# Design review: an antibody Fv against a lytic transglycosylase domain-containing protein

Target sequence: MVVAASAQSRVPERLTYAMVRAESAGDPTALSRTGAMGLMQLMPQTARAYRVDDPYDPWQNLVGGTRYLHDLLARYHGNVTLAVAAYNAGPRAVDRYRGIPPFTETRAYVSRVLRDLGS

Starting Fv: VH: QVQLQQSGTELMRPGASVKISCKAFGYTFTKYKMNWMKQRPGQGLDWIGYIFSDSGGTTNNRKFKGKATLTVDRSSSTAYMELSSLTSEDSAVYYCARQRVRRNIIDYWGQGTLVTVSA VL: DIVLTQSPTYLAVSLGQRATISCRASESVQLFDILLLHWYQQKPGQPPKLLIYRASNLASGIPARFSGSGSRTDFTLTINPVETDDVATYYCQQNLKKPYTFGSGTKLEIK

A model of the two together, with the target as the first chain:
Amino acid sequence: MVVAASAQSRVPERLTYAMVRAESAGDPTALSRTGAMGLMQLMPQTARAYRVDDPYDPWQNLVGGTRYLHDLLARYHGNVTLAVAAYNAGPRAVDRYRGIPPFTETRAYVSRVLRDLGS
Amino acid sequence: QVQLQQSGTELMRPGASVKISCKAFGYTFTKYKMNWMKQRPGQGLDWIGYIFSDSGGTTNNRKFKGKATLTVDRSSSTAYMELSSLTSEDSAVYYCARQRVRRNIIDYWGQGTLVTVSA
Amino acid sequence: DIVLTQSPTYLAVSLGQRATISCRASESVQLFDILLLHWYQQKPGQPPKLLIYRASNLASGIPARFSGSGSRTDFTLTINPVETDDVATYYCQQNLKKPYTFGSGTKLEIK
Repeated sequence: MVVAASAQSRVPERLTYAMVRAESAGDPTALSRTGAMGLMQLMPQTARAYRVDDPYDPWQNLVGGTRYLHDLLARYHGNVTLAVAAYNAGPRAVDRYRGIPPFTETRAYVSRVLRDLGS
Repeated sequence: QVQLQQSGTELMRPGASVKISCKAFGYTFTKYKMNWMKQRPGQGLDWIGYIFSDSGGTTNNRKFKGKATLTVDRSSSTAYMELSSLTSEDSAVYYCARQRVRRNIIDYWGQGTLVTVSA
Repeated sequence: DIVLTQSPTYLAVSLGQRATISCRASESVQLFDILLLHWYQQKPGQPPKLLIYRASNLASGIPARFSGSGSRTDFTLTINPVETDDVATYYCQQNLKKPYTFGSGTKLEIK
């Protein structure tokens, strides 16, 4: 499932796995206190933008999340660190700070994903 | 206290259409998906699709594309399934069953609606 | 589509004994650590009732004599001890991939 969604959205499958683990620990029913939903923790506005009708459906969530990740990778010219930071903090914040925003949560998130990806 | 009450038996002729209702009691209708299943005598269960009770968005089994149309009326907490262009192959018991939007579990079923299509 | 193959089709078990029902999936129904395979009981003239969700979790109100196990493609429903109330048809169901699919069913009878 992850392999297929990653291939369809043209993102590295290892990166998708790392992000799913960091976002939800693989729980398709995950709901954060701020409203992020499912395997890749899609916020409602992101789910709408990527036409995710059921964000708790594993396939739809993965396709929407990997499409968003693809667009972030394109925005940051393949820079994985910046795309991962933008996934967590939003691309506006990454653009504003010209790098990883100085947010404790975002920096920890980027470190966790990159550590998983390098292991 | 959770109850799904389906409309009664339908005796139909080939080529007609039929609309089956499923009225929900004892829970917040808009927090769930409504699934529909078909069961012919001596055969297993076929999943037709589901509908989000809040948005009216659907996901359908391609096997029933063009055959079954799912709708909801939020004001009456009622889900509907319309079967078109009836043939003898459509003779079955049809069930509605709820699925929590966040959960991937179908937990409560309606009593079933028998549809008989006779030449 | 994911095909769920149940065995046996018919099962006759003496009252008080163990019944074992198998469900094999044509592809894995496991997502990370989550098993999206469920078990339903259907008595004659009644709708299906949820017994076990996510392979091994008892649904609300279901007696502990029902249990489930398995992973990836191979799953088992166990009824121990079998009681007269257990005469029914049992279905496994997966909802990892669309379309959702059911097993062909296992009819349990008392010898």

The site on this lytic transglycosylase domain-containing protein was mostly loop, bordered by helices. In the starting design, the heavy chain met D54, Y56 and the loop around T29. CDR-L1 covered a largely nonpolar patch including V2, Y17, V20, P28, L39 and P58, while CDR-L3 reached M1 and D57.

Binder residues carry H: or L: for the heavy or light chain, target residues have no prefix, and numbering is sequential along each chain. The parent is the best design at the time of each candidate. Every structure and binding outcome here was computed rather than measured.

## Candidate 1: L:L96Y

The L:L96Y variant was predicted to associate with the target less readily than the parent. The CDR-L3 leucine had rested against M1, whereas the tyrosine variant could not be placed reliably on the target. The larger ring may have fitted poorly there. The substitution was dropped.

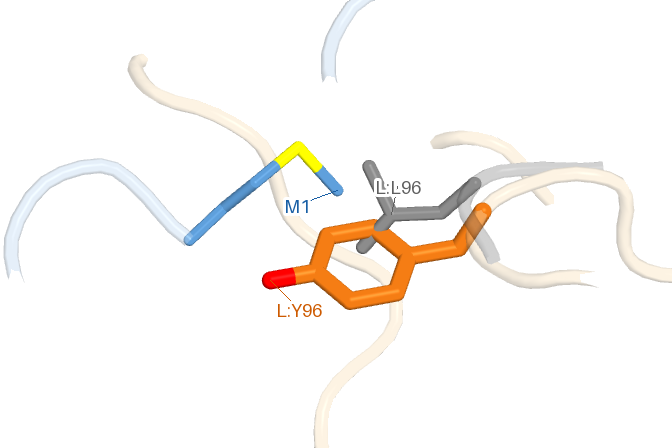
L:L96Y beside M1, with the old side chain in gray, the new one in orange and target residues in blue. Only one of the repeated predictions is pictured each time, with dashes for its possible hydrogen bonds; the text goes by what most predictions agree on, which may be fewer bonds.

## Candidate 2: L:I34F

L:I34F tightened the binder's predicted hold on the target. In CDR-L1, isoleucine had only grazed G26 and P28, but phenylalanine lay against G26, D27 and P28. A flat ring probably suited the exposed backbone and proline of this loop. This design became the parent.

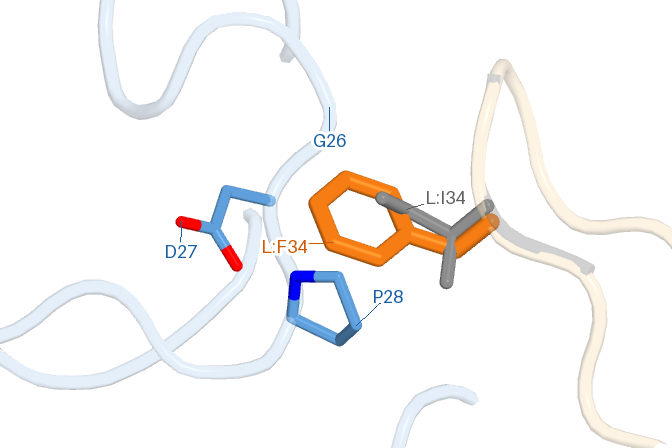
L:I34F at the target loop of G26, D27 and P28.

## Candidate 3: L:F32M

L:F32M was classed as strongly affinity-reducing in the predictions. The CDR-L1 phenylalanine had contacted V2, Y17, V20 and G26, and with methionine no dependable bound structure emerged. A flexible chain, though still nonpolar, probably could not replace the broad ring. The parent was kept.

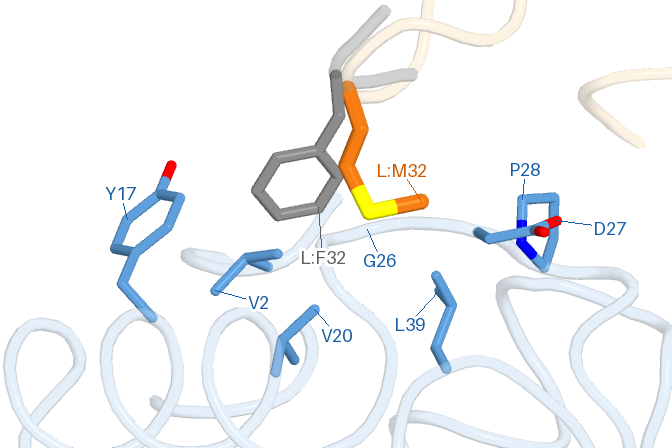
L:F32M laid onto the parent's pose, near V2, Y17, V20, G26 and L39.

## Candidate 4: L:F34L

The L:F34L variant was expected to bind less avidly than the parent. It gave up the ring covering G26, D27 and P28, and its position on the target was uncertain. Like the original isoleucine, leucine seemed a poorer match for this loop. L:F34 stayed.

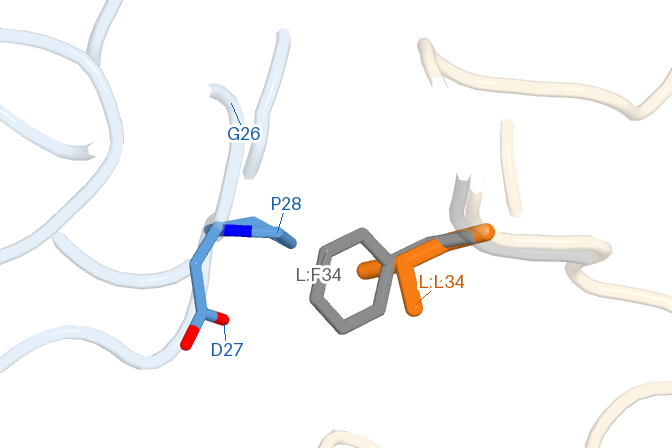
L:F34L with target residues G26, D27 and P28.

## Candidate 5: H:Y50S

With H:Y50S, predicted binding was comparable to the parent's. This CDR-H2 tyrosine had hydrogen-bonded to D54 in the starting design, but in the parent it only brushed D54 and Q60. Serine made no consistent contact, so there was apparently little to lose. The substitution was not adopted.

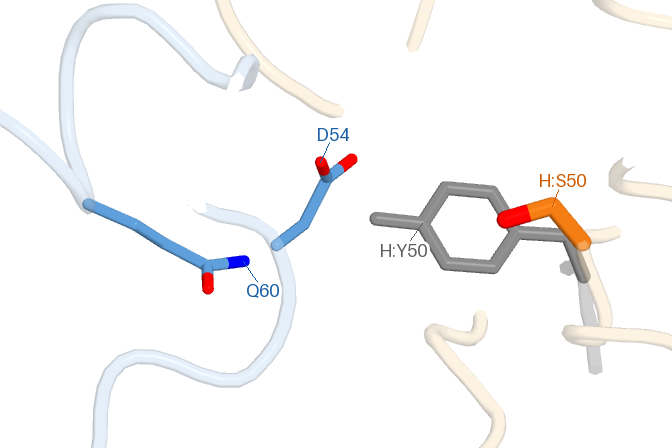
H:Y50S near D54 and Q60.

## Candidate 6: L:L31N

The L:L31N variant associated far less readily than the parent in the predictions. The CDR-L1 leucine had nestled among P28, L39 and P58, and the asparagine variant yielded no trustworthy pose. Burying a polar amide among those nonpolar side chains would probably be costly. The leucine was retained.

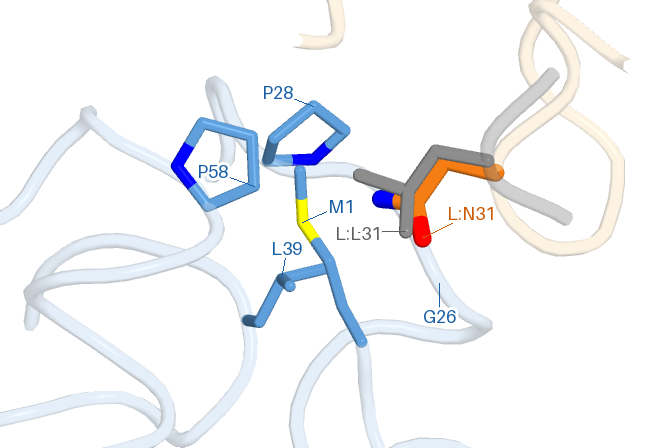
L:L31N among M1, G26, P28, L39 and P58.

## Candidate 7: L:L36F

L:L36F left the modelled hold on the target much tighter. Leucine at this CDR-L1 position had hardly reached P58, while phenylalanine engaged both P28 and P58. Aromatic rings stack well against proline, which may explain the gain. Nearby, L:L31 lost P28 and L39 and picked up M1. This design became the parent, carrying L:I34F with it.

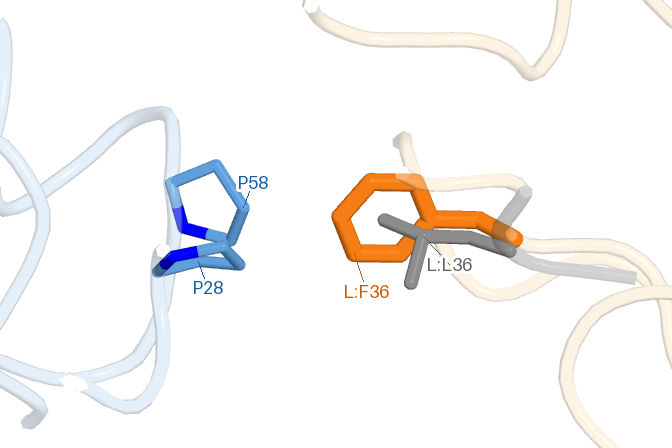
L:L36F with the target prolines P28 and P58.

## Candidate 8: L:F34L

L:F34L, now alongside L:F36, was computed to be strongly affinity-reducing. Leucine kept contact with D27 and P28 but lost G26. Reaching the glycine may have been part of the ring's value, and L:F36 evidently did not make that ring redundant. The substitution was again discarded.

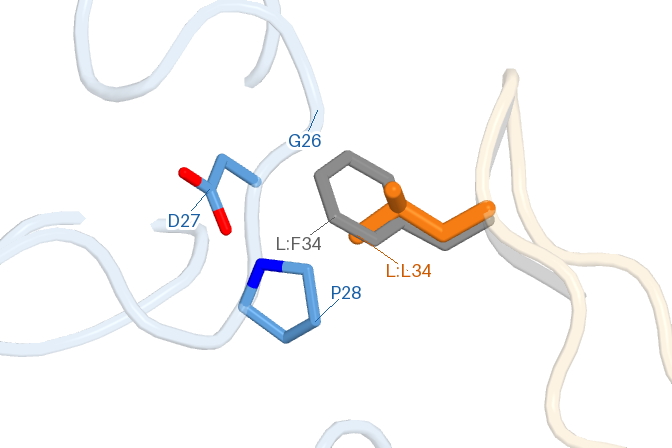
L:F34L in the L:F36 background, with G26, D27 and P28.

## Candidate 9: H:N104Q

The H:N104Q variant was predicted to bind more avidly than the parent. The CDR-H3 asparagine had only skimmed D54, Y56, D57 and P58. Glutamine hydrogen-bonded to D54 and leaned against Y56, probably because its extra methylene brought the amide within reach. H:Y50 also regained its hydrogen bond to D54. This design became the parent.

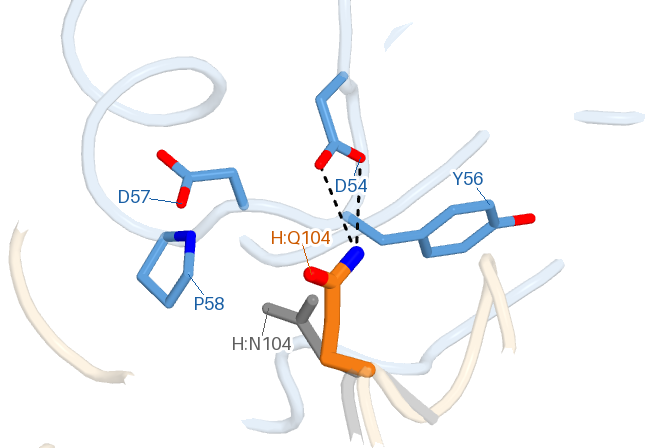
H:N104Q near D54, Y56, D57 and P58.

## Candidate 10: L:F32Y

With L:F32Y, binding was expected to be poorer. Phenylalanine in this parent touched V2, Y17, V20, G26 and L39, of which tyrosine kept only V20 and G26. The added hydroxyl may have displaced the ring from a snug, nonpolar seat, so being aromatic was not enough. L:F32 stayed.

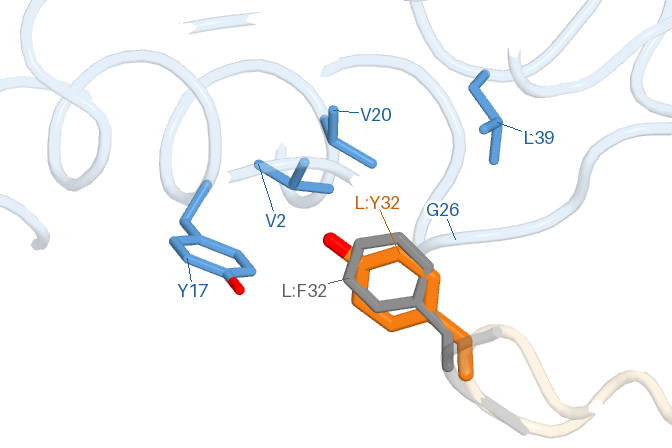
L:F32Y with V2, Y17, V20, G26 and L39.

## Candidate 11: L:L31R

The L:L31R variant was predicted to associate far less readily than the parent. Leucine now sat against M1 and P58, and with arginine the complex could not be modelled with confidence. Together with the asparagine result, this suggested a position ill-suited to polar or charged groups. The parent was kept.

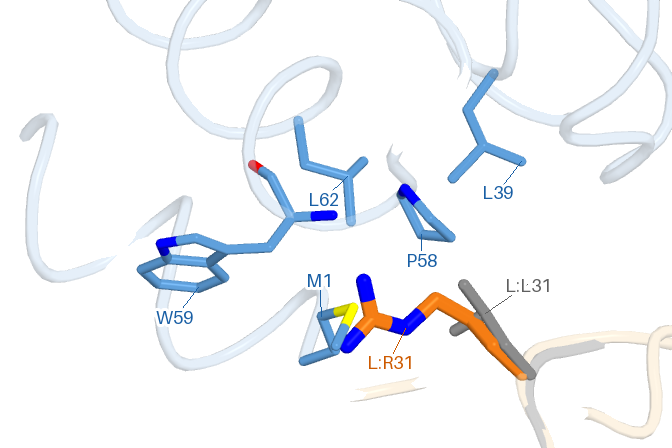
L:L31R laid onto the parent's pose, near M1, L39, P58, W59 and L62.

## Candidate 12: L:F32L

L:F32L loosened the computed hold on the target. Of the ring's partners, leucine retained only Y17, probably being too small to span the patch. The heavy chain also lost the H:Y50 hydrogen bond to D54 and the H:V101 contact with Y56, hinting at a wider shift. The substitution was dropped.

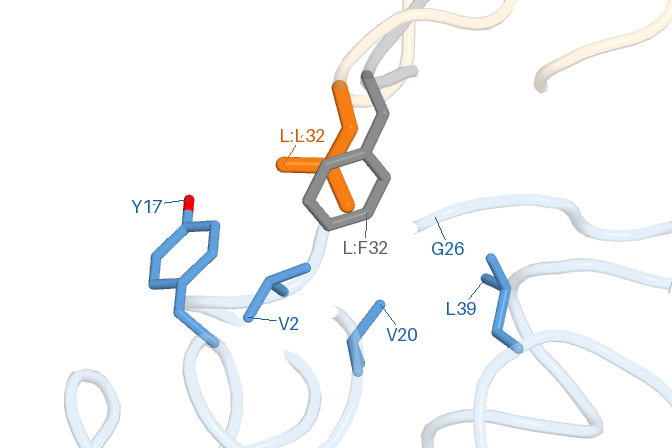
L:F32L beside V2, Y17, V20, G26 and L39.

## Candidate 13: L:L96T

L:L96T was predicted to be affinity-reducing. Leucine had contacted M1 and P58, whereas the shorter, more polar threonine made only glancing contact with M1. L:F32 also lost L39, and L:K97 lost M1. Given the earlier tyrosine result, a medium-sized nonpolar side chain seemed to fit best. L:L96 stayed.

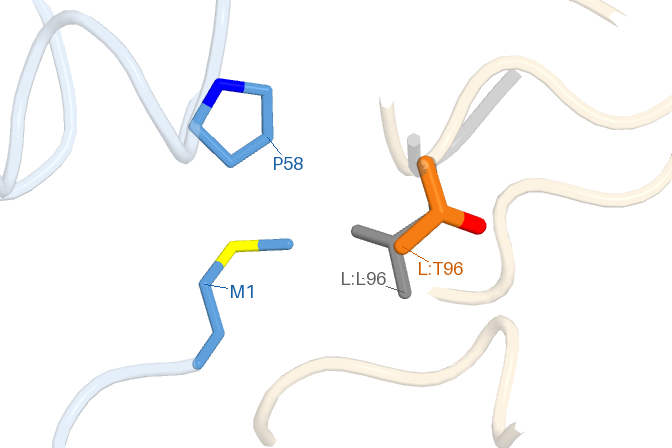
L:L96T with M1 and P58.

## Candidate 14: L:F32I

The L:F32I variant was expected to bind less avidly than the parent. Isoleucine kept V20 but lost V2, Y17, G26 and L39. L:L31 regained L39, apparently without making up the difference. Phenylalanine's flat, nonpolar shape seemed to matter, and it was retained.

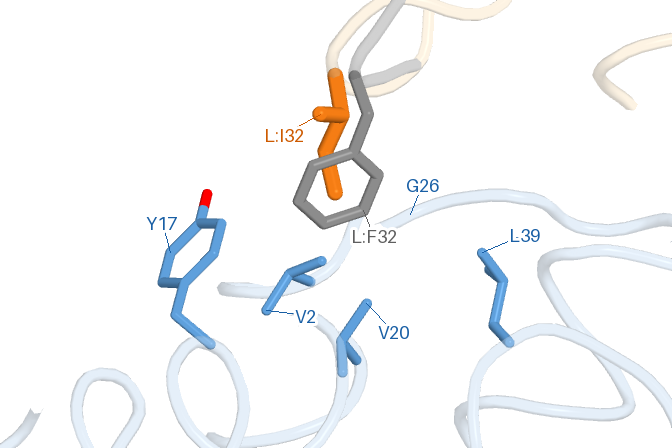
L:F32I among V2, Y17, V20, G26 and L39.

## Candidate 15: H:R102P

With H:R102P, modelled binding was poorer. The CDR-H3 arginine had hydrogen-bonded to the T29 backbone and lain along T29, L31 and Y56. Proline still touched T29 and Y56 but lost L31 and could not donate the hydrogen bond.

Other contacts rearranged. H:K33 gained packing against D54, H:S55 hydrogen-bonded to D53, and H:Q104 traded its packing against Y56 for a hydrogen bond to that residue's backbone. H:Y50 lost its bond to D54, and L:F36 lost P28. The losses presumably outweighed the gains, and the arginine stayed.

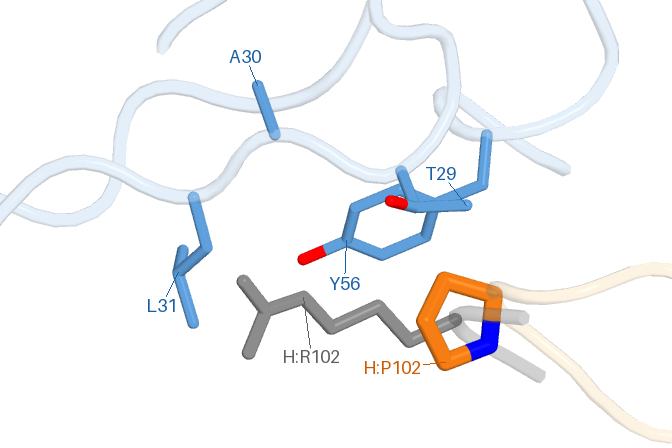
H:R102P near T29, A30, L31 and Y56.

## The final design

The best design was candidate 9, combining L:I34F, L:L36F and H:N104Q. It was predicted to bind far better than the starting Fv, with a confidently modelled interface.

Final Fv: VH: QVQLQQSGTELMRPGASVKISCKAFGYTFTKYKMNWMKQRPGQGLDWIGYIFSDSGGTTNNRKFKGKATLTVDRSSSTAYMELSSLTSEDSAVYYCARQRVRRQIIDYWGQGTLVTVSA VL: DIVLTQSPTYLAVSLGQRATISCRASESVQLFDFLFLHWYQQKPGQPPKLLIYRASNLASGIPARFSGSGSRTDFTLTINPVETDDVATYYCQQNLKKPYTFGSGTKLEIK

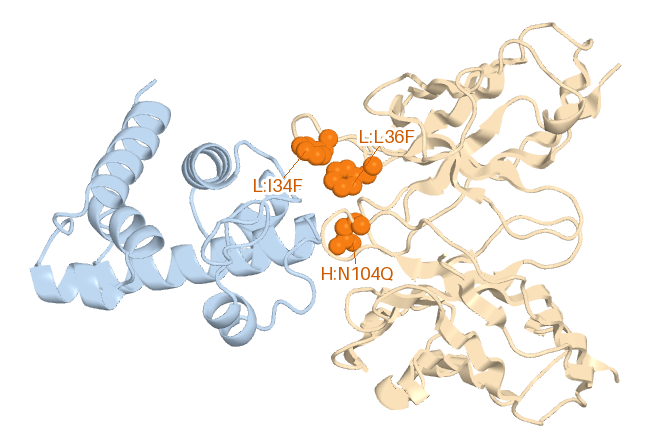
The whole final complex, with the target in pale blue, the binder in pale orange and side chains that differ from the start as orange spheres.

## What this target wants

The predictions favored a nonpolar light-chain face built on phenylalanines: L:F32 in the patch around V2, Y17 and V20, L:F34 over G26 to P28, and L:F36 against P28 and P58. They also favored leucine at L:31 and L:96, beside M1 and P58.

On the polar side, they favored the reach and hydrogen bonding of H:Q104 at D54 and H:R102 at the T29 backbone. The salt bridges from H:K33 to D54 and L:K98 to D57 were present in both starting and final designs, as were the H:F52 and H:V101 contacts, but none was tested. H:50 tolerated serine, though only in a parent where its hydrogen bond was absent.

The predictions argued against aliphatic replacements for the rings at L:32 and L:34, methionine or tyrosine at L:32, polar or charged side chains at L:31, tyrosine or threonine at L:96, and proline at H:102.